A proline in a loop of the target, just ahead of a short helix, lay among the side chains of the starting minibinder's second helix. The target was a CheW-like domain-containing protein from Microbulbifer, possibly a single domain of it, and the binder was 89 residues long.

Target sequence: MSGNGVDTLSSNEVPTEVSSLLLPLADGQLLVPVDTLSEIIALQSPVSAFDAPDWYMGELHWRELRLPLISFEVMRGSPMPVLRSNCRIAVLSSGNSDGDLPFFAVVLQGTPRLVRVTPADLAGREGDCAMGELMHVSVTGEAAVIPDLGTLEEACLDYRSSR

Starting binder sequence: GITLKSLLRIVAEVAKRYGISISERNVRVLFQIFAEQQGISDFDDDDDVDDEIVEEFIDWFLDFFGKSSGVDVEEVREEILRAIREELQ

A model of the two together, with the target as the first chain:
Amino acid sequence: MSGNGVDTLSSNEVPTEVSSLLLPLADGQLLVPVDTLSEIIALQSPVSAFDAPDWYMGELHWRELRLPLISFEVMRGSPMPVLRSNCRIAVLSSGNSDGDLPFFAVVLQGTPRLVRVTPADLAGREGDCAMGELMHVSVTGEAAVIPDLGTLEEACLDYRSSR
Amino acid sequence: GITLKSLLRIVAEVAKRYGISISERNVRVLFQIFAEQQGISDFDDDDDVDDEIVEEFIDWFLDFFGKSSGVDVEEVREEILRAIREELQ
């Protein structure tokens, strides 16, 4: 529901299909705004990255860009999950379209799901956030993490600038 | 009303003063998820945000951080609202 002077949507008292996205990981899921996801592509082997941290799997050619491909699970200290044919790669907007890394890619353990819940069904959970985690949440009783896209972008840029 | 751009900036600035280190970009992500759960999307930075949505978002944002951080939620809430009023003068 917009404020004075601008109305980008009609009434939302009868719900319009507006959703966030759950991105499946091996041991959990990420919750992101719908516009964060630019594209889902099939799993493919990245170009190897010399002397990269374990979570930096390599780089992909996507449209006219070279994107980092990362594993969120490995970044938080888990072993690399088994990569199966149902894995997907999500190209995410970093939220910094004017920066040096407007997009990066994350390996997923399946296909994203749309989720729409009331604010009462989305609750914060206590716990320390690891690198790349903004907030731990519960979505209809299922654990999820809202990623810190800026920290992920910065980590990728730190590796690239060291090369 | 306050524009989305100003709301996000003010929330990030005030939260930082009270020890909640969060960037404006991350406040935007949280606002987008909150708004989507309300059935609202497609906010532009220059759009005015309805006062009720502003207050609900502030309460939602602070409820999460106040419980885990030991921050005085009511003090932060009042400071955010004060900063919003100053922006609108």
């Amino acid at each position: 529901m917009s404020g004075n002077g601008v109305d980008t949507l009609s009434s939302n008292e009868v719900p319009t299909e507006v959703s966030s996205l759950l991105l499946p990981l091996a041991d959990g899921q990420l919750l992101v705004p719908v516009d964060t996801l630019s594209e889902i592509i099939a799993l493919q082997s990245p170009v190897s990255a010399f002397d990269a941290p374990d979570w930096y799997m390599g780089e992909l050619h996507w449209r006219e860009l070279r994107l980092p491909l990362i594993s969120f699970e490995v970044m938080r200290g888990s072993p690399m999950p088994v990569l199966r044919s149902n894995c997907r790669i999500a190209v995410l907007s970093s939220g910094n379209s004017d920066g040096d890394l407007p997009f990066f890619a994350v390996v997923l353990q399946g296909t994203p799901r749309l989720v729409r819940v009331t604010p009462a069904d989305l609750a914060g959970r206590e716990g320390d956030c690891a690198m790349g985690e903004l907030m731990h949440v519960s979505v209809t009783g299922e654990a999820a993490v809202i990623p810190d896209l800026g920290t992920l972008e910065e980590a990728c840029l730190d590796y690239r600038s060291s090369r | 009303g306050i524009t989305l751009k100003s709301l996000l900036r003010i929330v990030a600035e005030v939260a930082k003063r009270y020890g909640i280190s969060i960037s404006e970009r991350n406040v935007r992500v949280l606002f987008q998820i909150f708004a989507e759960q309300q059935g609202i999307s497609d906010f532009d930075d220059d759009d005015d945000v309805d006062d009720e949505i502003v207050e609900e978002f502030i309460d939602w944002f602070l409820d999460f951080f106040g419980k885990s951080s030991g921050v005085d939620v009511e003090e932060v809430r009042e400071e955010i609202l004060r900063a919003i009023r100053e922006e609108l003068q």

Nothing was measured in the lab: all structures were computed, and each effect was judged from the predicted interface.

The proline was target P33. Binder helix 2 ran past it and the strand residues L31, V32 and I146, while binder helix 3 faced target L122, G124 and M135. Each mutant was made from, and compared with, the best design so far, called the reference. All mutations were in the binder.

## Mutant 1: I33Q+D50G

I33Q+D50G was predicted to be severely damaging. Binder I33 had rested against target L31, V32, P33 and I146, whereas D50, in a loop, had no consistent partner on the target. The mutant could not be placed reliably. Putting a polar amide into a hydrophobic patch was the likelier cause, although glycine could also have loosened the loop.

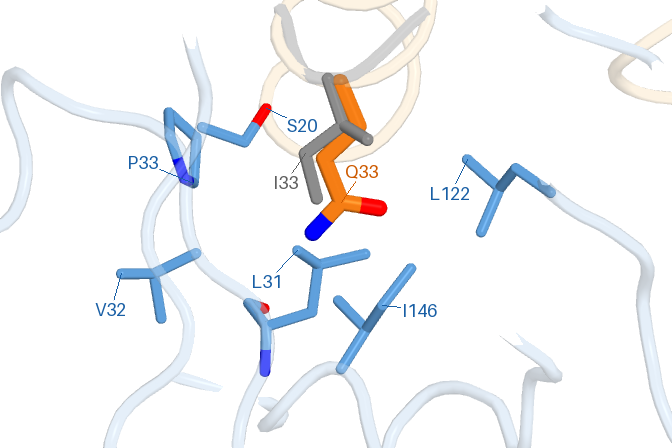
I33Q overlaid on the earlier pose near target L31, V32, P33 and I146, with the old side chain gray, the new one orange and target residues blue. Throughout, dashed lines are the polar contacts of just the one model drawn; the description keeps to bonds found in a majority of the models.

## Mutant 2: S21K+Q37S+S41A

The combination S21K+Q37S+S41A was predicted to be advantageous. Binder Q37 had hydrogen-bonded to target S20 and the V117 backbone; serine gave up those bonds but still touched V117. A41 met target V18 as S41 had, and position 21 stayed out of contact.

The binder settled differently: its I33 reached target L122, W60 reached M135 and F65 reached L134, while L30 drew away from M135 and I146. A smaller residue at 37 may have allowed this, but no mutation was tested alone. This mutant became the reference.

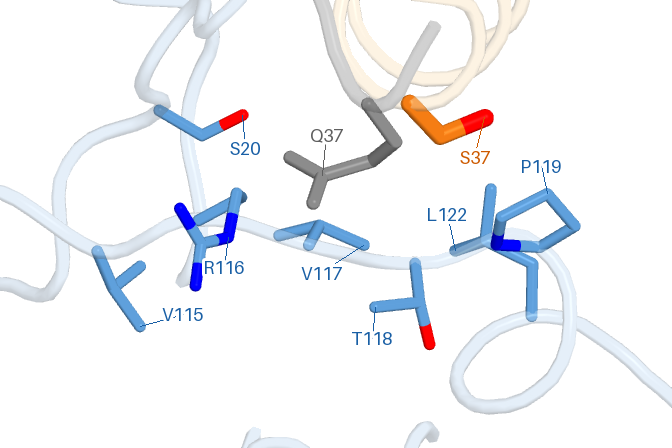
Q37S with target S20, V117, T118, P119 and L122.

## Mutant 3: F64Y

On its own, F64Y was predicted to be advantageous. Binder F64 had lain against target M135. Tyrosine preserved that contact and added a hydrogen bond to the backbone of target H136. Since the residues differ only by a hydroxyl, that bond probably explained the gain: a strand's exposed backbone can offer a polar partner right beside a hydrophobic side chain. Y64 was carried forward into the new reference.

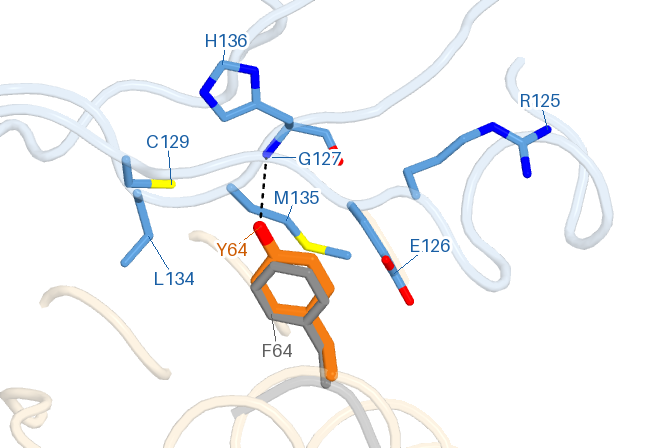
F64Y beside target L134, M135 and H136.

## Mutant 4: E36N

E36N was predicted to be tolerated, with little overall change. Binder E36 had touched target V18, S20 and P33, and hydrogen-bonded to S20 and the V34 backbone. The shorter, neutral asparagine kept V18, bonded to the E17 backbone and made a backbone hydrogen bond with target R116. Binder A41 moved from V18 to E17. One polar network apparently substituted for another, and the reference kept E36.

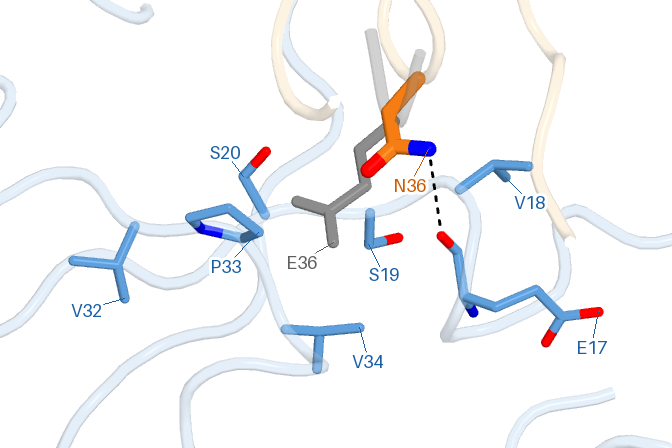
E36N among target E17, V18, S20, P33 and V34.

## Mutant 5: F34Y+G39N+Y64F

Together, F34Y+G39N+Y64F were predicted to be highly damaging. Binder position 34 only grazed target L122 with either ring. N39 gained hydrogen bonds to the backbone of target T16 and V18, and touched E17. F64 lay against target G124 and M135 but lost the H136 bond. Undoing the previous gain probably contributed, though the other mutations could have added to the harm. New hydrogen bonds did not ensure a better design.

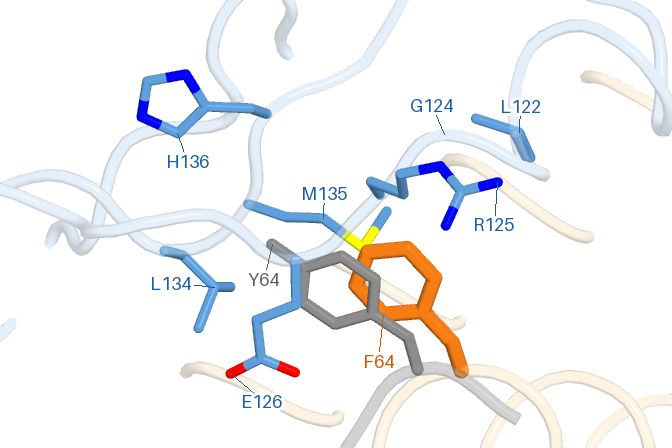
Y64F near target G124, M135 and H136.

## Mutant 6: L30K+E36D+D63Q

L30K+E36D+D63Q was predicted to be severely damaging. In the reference, binder L30 was again touching target M135 and I146 as well as L134, E36 bonded to target S20 and V34, and D63 had no lasting contact. The mutant yielded no dependable binding arrangement. Lysine brought a charge to a nonpolar surface, and aspartate shortened the reach of position 36; either could have been responsible.

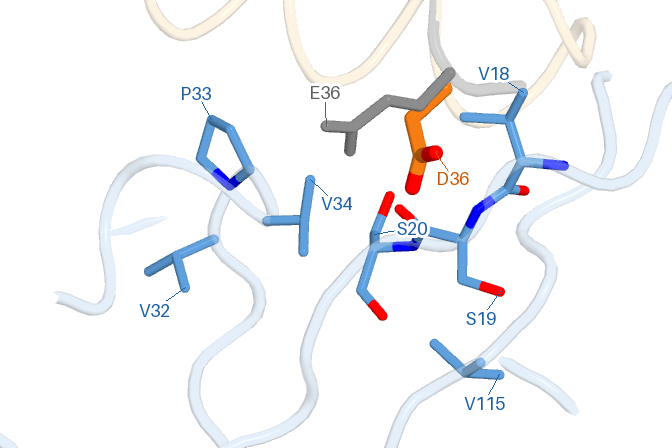
E36D superimposed on the earlier pose, near target V18, S20, P33 and V34.

## Mutant 7: L30K+Y64H

The pair L30K+Y64H was predicted to be very damaging. Binder L30 had covered target L134, M135 and I146, and Y64 had joined M135 contact to the H136 bond. Again the complex could not be modelled with confidence. L30K was common to this mutant and the last, which cast suspicion on the lysine, since burying a charge means stripping away its water.

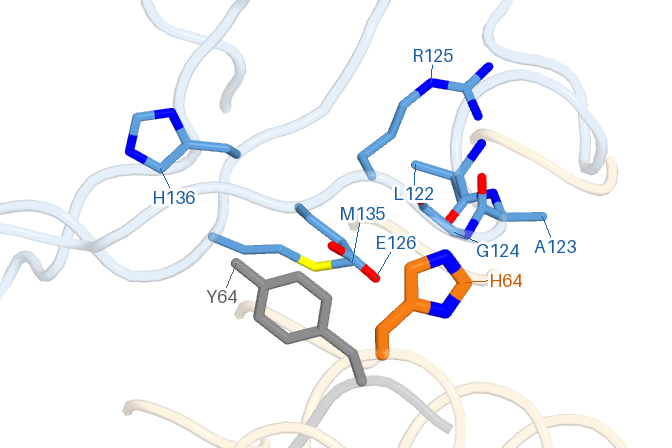
Y64H laid over the earlier pose, beside target L122, M135 and H136.

## Mutant 8: A41V+W60Y+Y64R

For A41V+W60Y+Y64R, the effect was predicted to be strongly damaging. Binder V41 still touched target V18. At 60, tyrosine retained tryptophan's contact and backbone hydrogen bond with target L122, but no longer reached M135. R64 touched target M135 and A123, bonding to the A123 backbone instead of H136. Losing aromatic cover over M135 was a plausible cause, although the mutations were not separated.

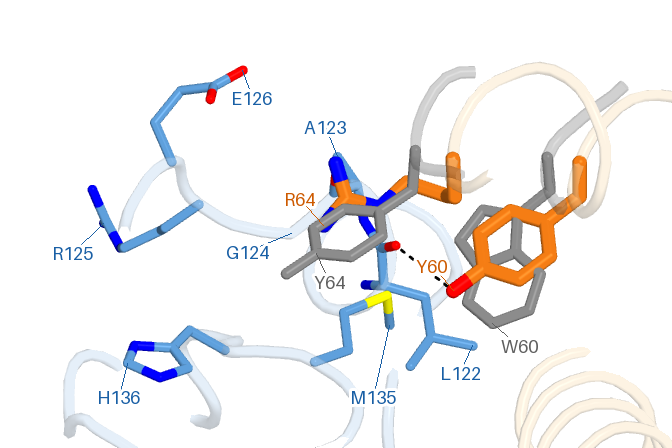
W60Y and Y64R around target L122, A123, M135 and H136.

## Mutant 9: N26A+L30I+Q32L

N26A+L30I+Q32L was predicted to be heavily damaging. Binder A26 stayed against target L134 but could not make asparagine's hydrogen bond to D148. I30 held target L134 and I146 while losing M135, and L32 touched P33 as glutamine had. Elsewhere, binder R25 lost target G150, and E36 lost P33 and its V34 bond. Several small losses along helix 2 may have added up.

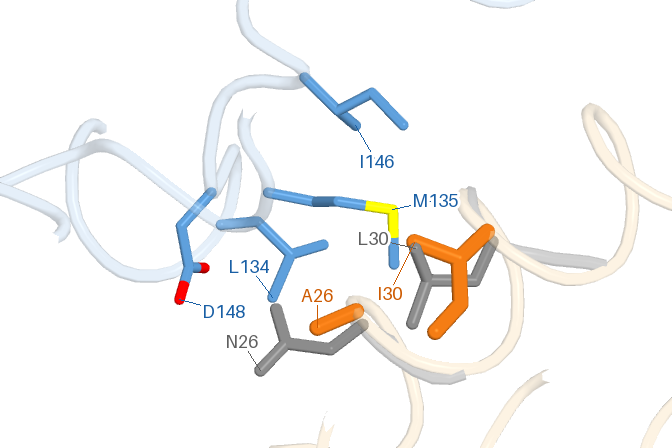
N26A and L30I with target L134, M135, I146 and D148.

## Mutant 10: R25S+G39Y

R25S+G39Y was predicted to be damaging. Binder R25 had formed a salt bridge with target E153, bonded to the S94 backbone and lain along G95 and G150. Serine, short and uncharged, merely brushed G150. Y39 reached target V14 and R116, and binder E36 gained a backbone bond with R116. Binder A41 moved from target V18 to E17, which also came near the similarly charged binder D42. The lost arginine contacts and this repulsion may have outweighed the gains.

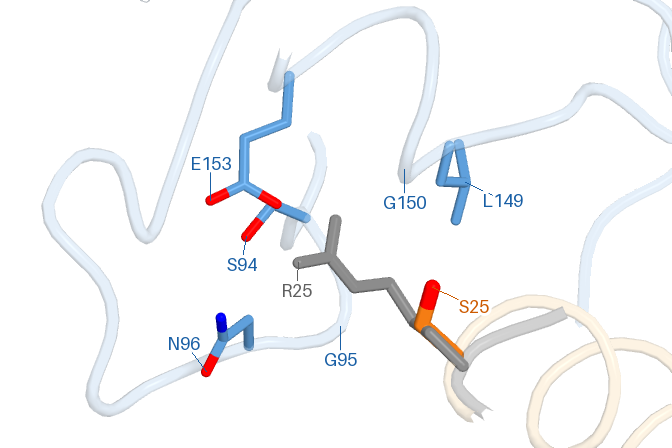
R25S facing target S94, G95, G150 and E153.

## Mutant 11: I33E+E36D+I40P

The triple mutation I33E+E36D+I40P was predicted to be severely damaging. Binder I33 had sat among target L31, V32, P33, L122 and I146, E36 had bonded to S20 and V34, and I40 had only skimmed V18. No trustworthy placement emerged. A carboxylate in the hydrophobic patch was the leading suspect, consistent with mutant 1, though the shorter acid and the proline's rigid backbone could also have mattered.

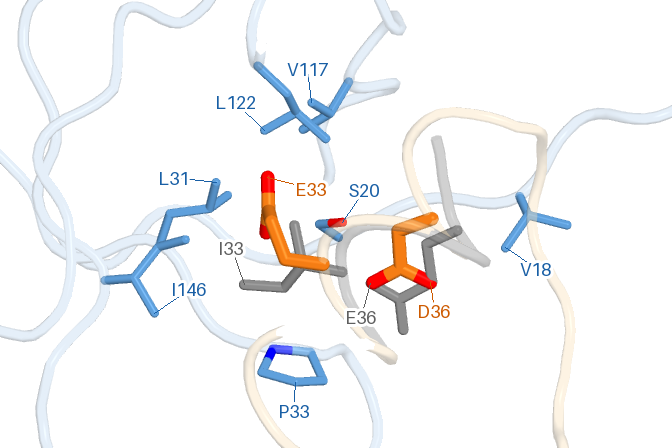
I33E and E36D overlaid on the earlier pose, with target S20, L31, P33, L122 and I146.

## Mutant 12: F43L

F43L was predicted to be tolerated, ranking about level with the reference. Neither side chain at this binder loop position made regular contact with the target, which probably explained the indifference. Binder D42 came near target D35, another negative charge, at no evident cost. The mutation was not kept.

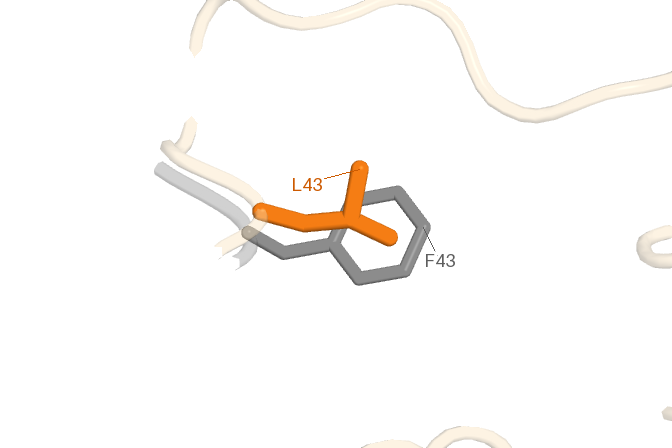
F43L, with no target residue close enough to be drawn.

## Mutant 13: I40L

The substitution I40L was predicted to be tolerated, with no appreciable effect. Both isoleucine and leucine at this binder position made only glancing contact with target V18. Moving a branch point probably mattered little at the rim of the interface, and the reference stood.

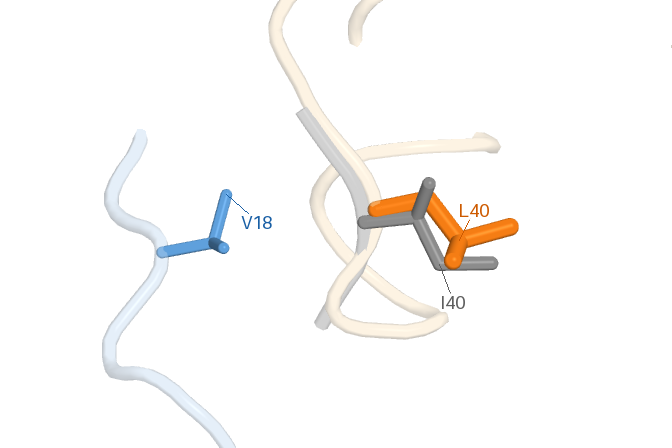
I40L next to target V18.

## Mutant 14: R25Q+E36V

R25Q+E36V was predicted to be profoundly damaging. Binder R25 had paired with target E153, and E36 had bonded to target S20 and V34, toward opposite ends of helix 2. The mutant's position on the target was left uncertain. Glutamine cannot form a salt bridge and a valine side chain cannot hydrogen-bond, so both polar anchors were probably weakened at once.

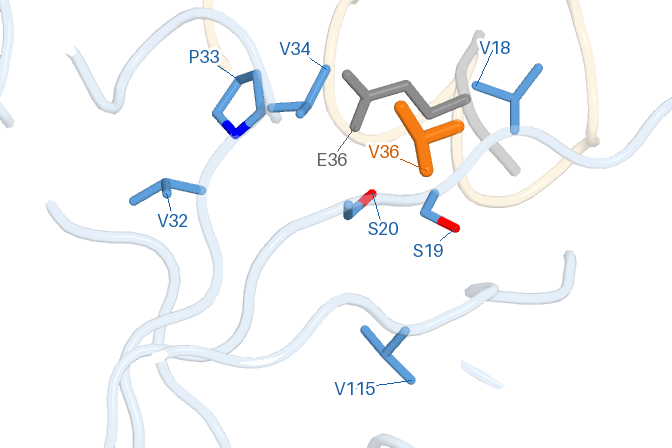
E36V superimposed on the earlier pose, among target V18, S20, P33 and V34.

## Mutant 15: L30W

The single mutation L30W was predicted to be severely damaging. Binder L30 had fitted against target L134, M135 and I146; with tryptophan, no convincing complex was obtained. Here the cause could be assigned to one position. The large indole probably lacked room, suggesting that this spot selected for size and shape as well as hydrophobicity.

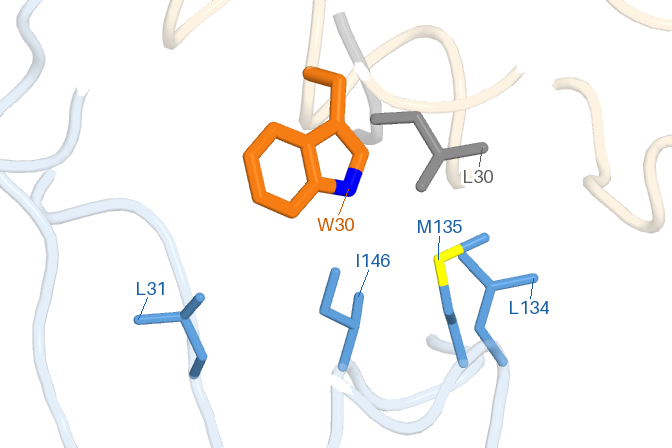
L30W laid over the earlier pose, against target L31, L134, M135 and I146.

## Mutant 16: Q32I+Y64H

Q32I+Y64H was predicted to be tolerated, neither gaining nor losing ground. Binder I32 still touched target P33. H64 kept target M135, added A123 and bonded to the L122 backbone in place of H136. Binder S37 gained target P119, while E36 lost P33 and the V34 bond.

Histidine apparently could stand in as a ring with a polar group, at least alongside I32, which pointed further toward L30K as the problem in mutant 7. The reference was unchanged.

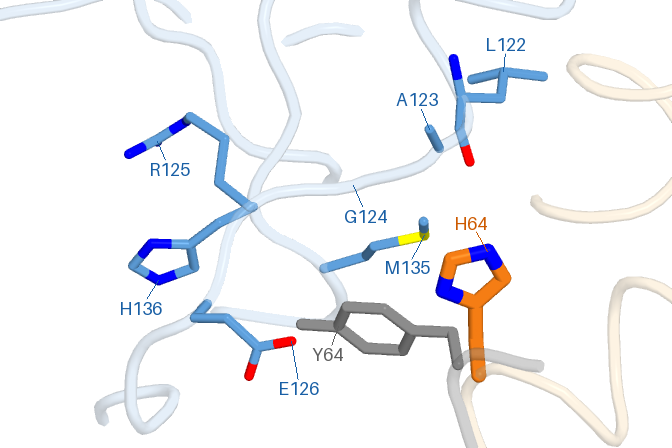
Y64H with target L122, A123, M135 and H136.

## Mutant 17: S37Q+I40L+Y64F

Combining S37Q+I40L+Y64F was predicted to be highly damaging. Binder Q37 touched target V117 but lost serine's T118 contact, and L40 still just grazed V18. F64 spread over target L122, A123, G124 and M135 without the H136 bond. Binder I33 lost L122, and W60 lost both M135 and its L122 hydrogen bond. Since I40L alone had been tolerated, the reversions at 37 and 64 were the likely causes.

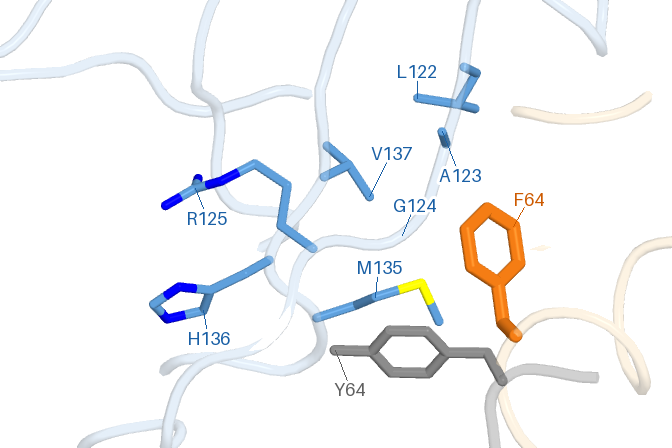
Y64F beside target L122, A123, G124, M135 and H136.

## Mutant 18: Q38L+S68R

Q38L+S68R was predicted to be advantageous. Binder position 38 only brushed target P119, before and after. S68 had no persistent contact, but the longer arginine reached a target loop and hydrogen-bonded to the G127 backbone. Binder S37 also gained target P119, while D42 approached the negatively charged D35. The new bond was a plausible source of the gain, although neither mutation was isolated. Both were kept.

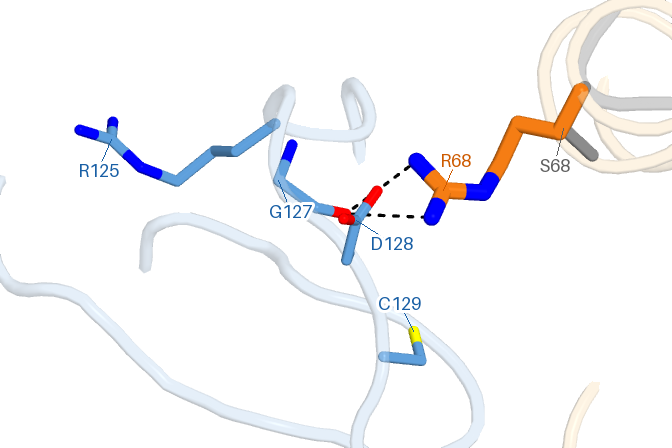
S68R near target R125, G127, D128 and C129.

## What the predictions favored

Mutant 18 was the best design overall. It carried S21K+Q37S+Q38L+S41A+F64Y+S68R, had a confidently modelled interface and was predicted to be far better than the start.

Final binder sequence: GITLKSLLRIVAEVAKRYGIKISERNVRVLFQIFAESLGIADFDDDDDVDDEIVEEFIDWFLDYFGKRSGVDVEEVREEILRAIREELQ

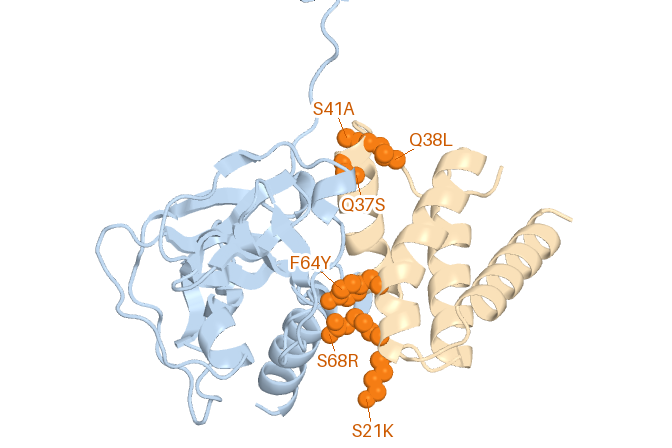
The whole final complex, with the target pale blue, the binder pale orange and side chains that differ from the start as orange spheres.

The predictions favored a hydrophobic center of moderate-sized aliphatic residues: binder L30 against target L134 and I146, and I33 against target L31, V32, P33, L122 and I146. Beside it, they favored the aromatic binder residues W60, Y64 and F65 around target M135. Position 64 did best with a ring able to hydrogen-bond to the target backbone, with tyrosine the best supported.

At the edges, the favored design paired binder R25 with target E153 and placed a hydrogen-bonding residue at 36, where glutamate reached target S20 and V34 and asparagine also served. A small serine at 37, near target V117 to L122, and an arginine at 68, reaching G127, were favored only as parts of combinations. Binder positions 40 and 43 accepted conservative changes.

The predictions argued most directly against bulk at binder position 30 and a plain phenylalanine at 64. On the evidence of combined mutations, they also disfavored charge at 30, polar or charged residues at 33, removal of the arginine at 25, aspartate or valine at 36, and loss of aromatic cover over target M135.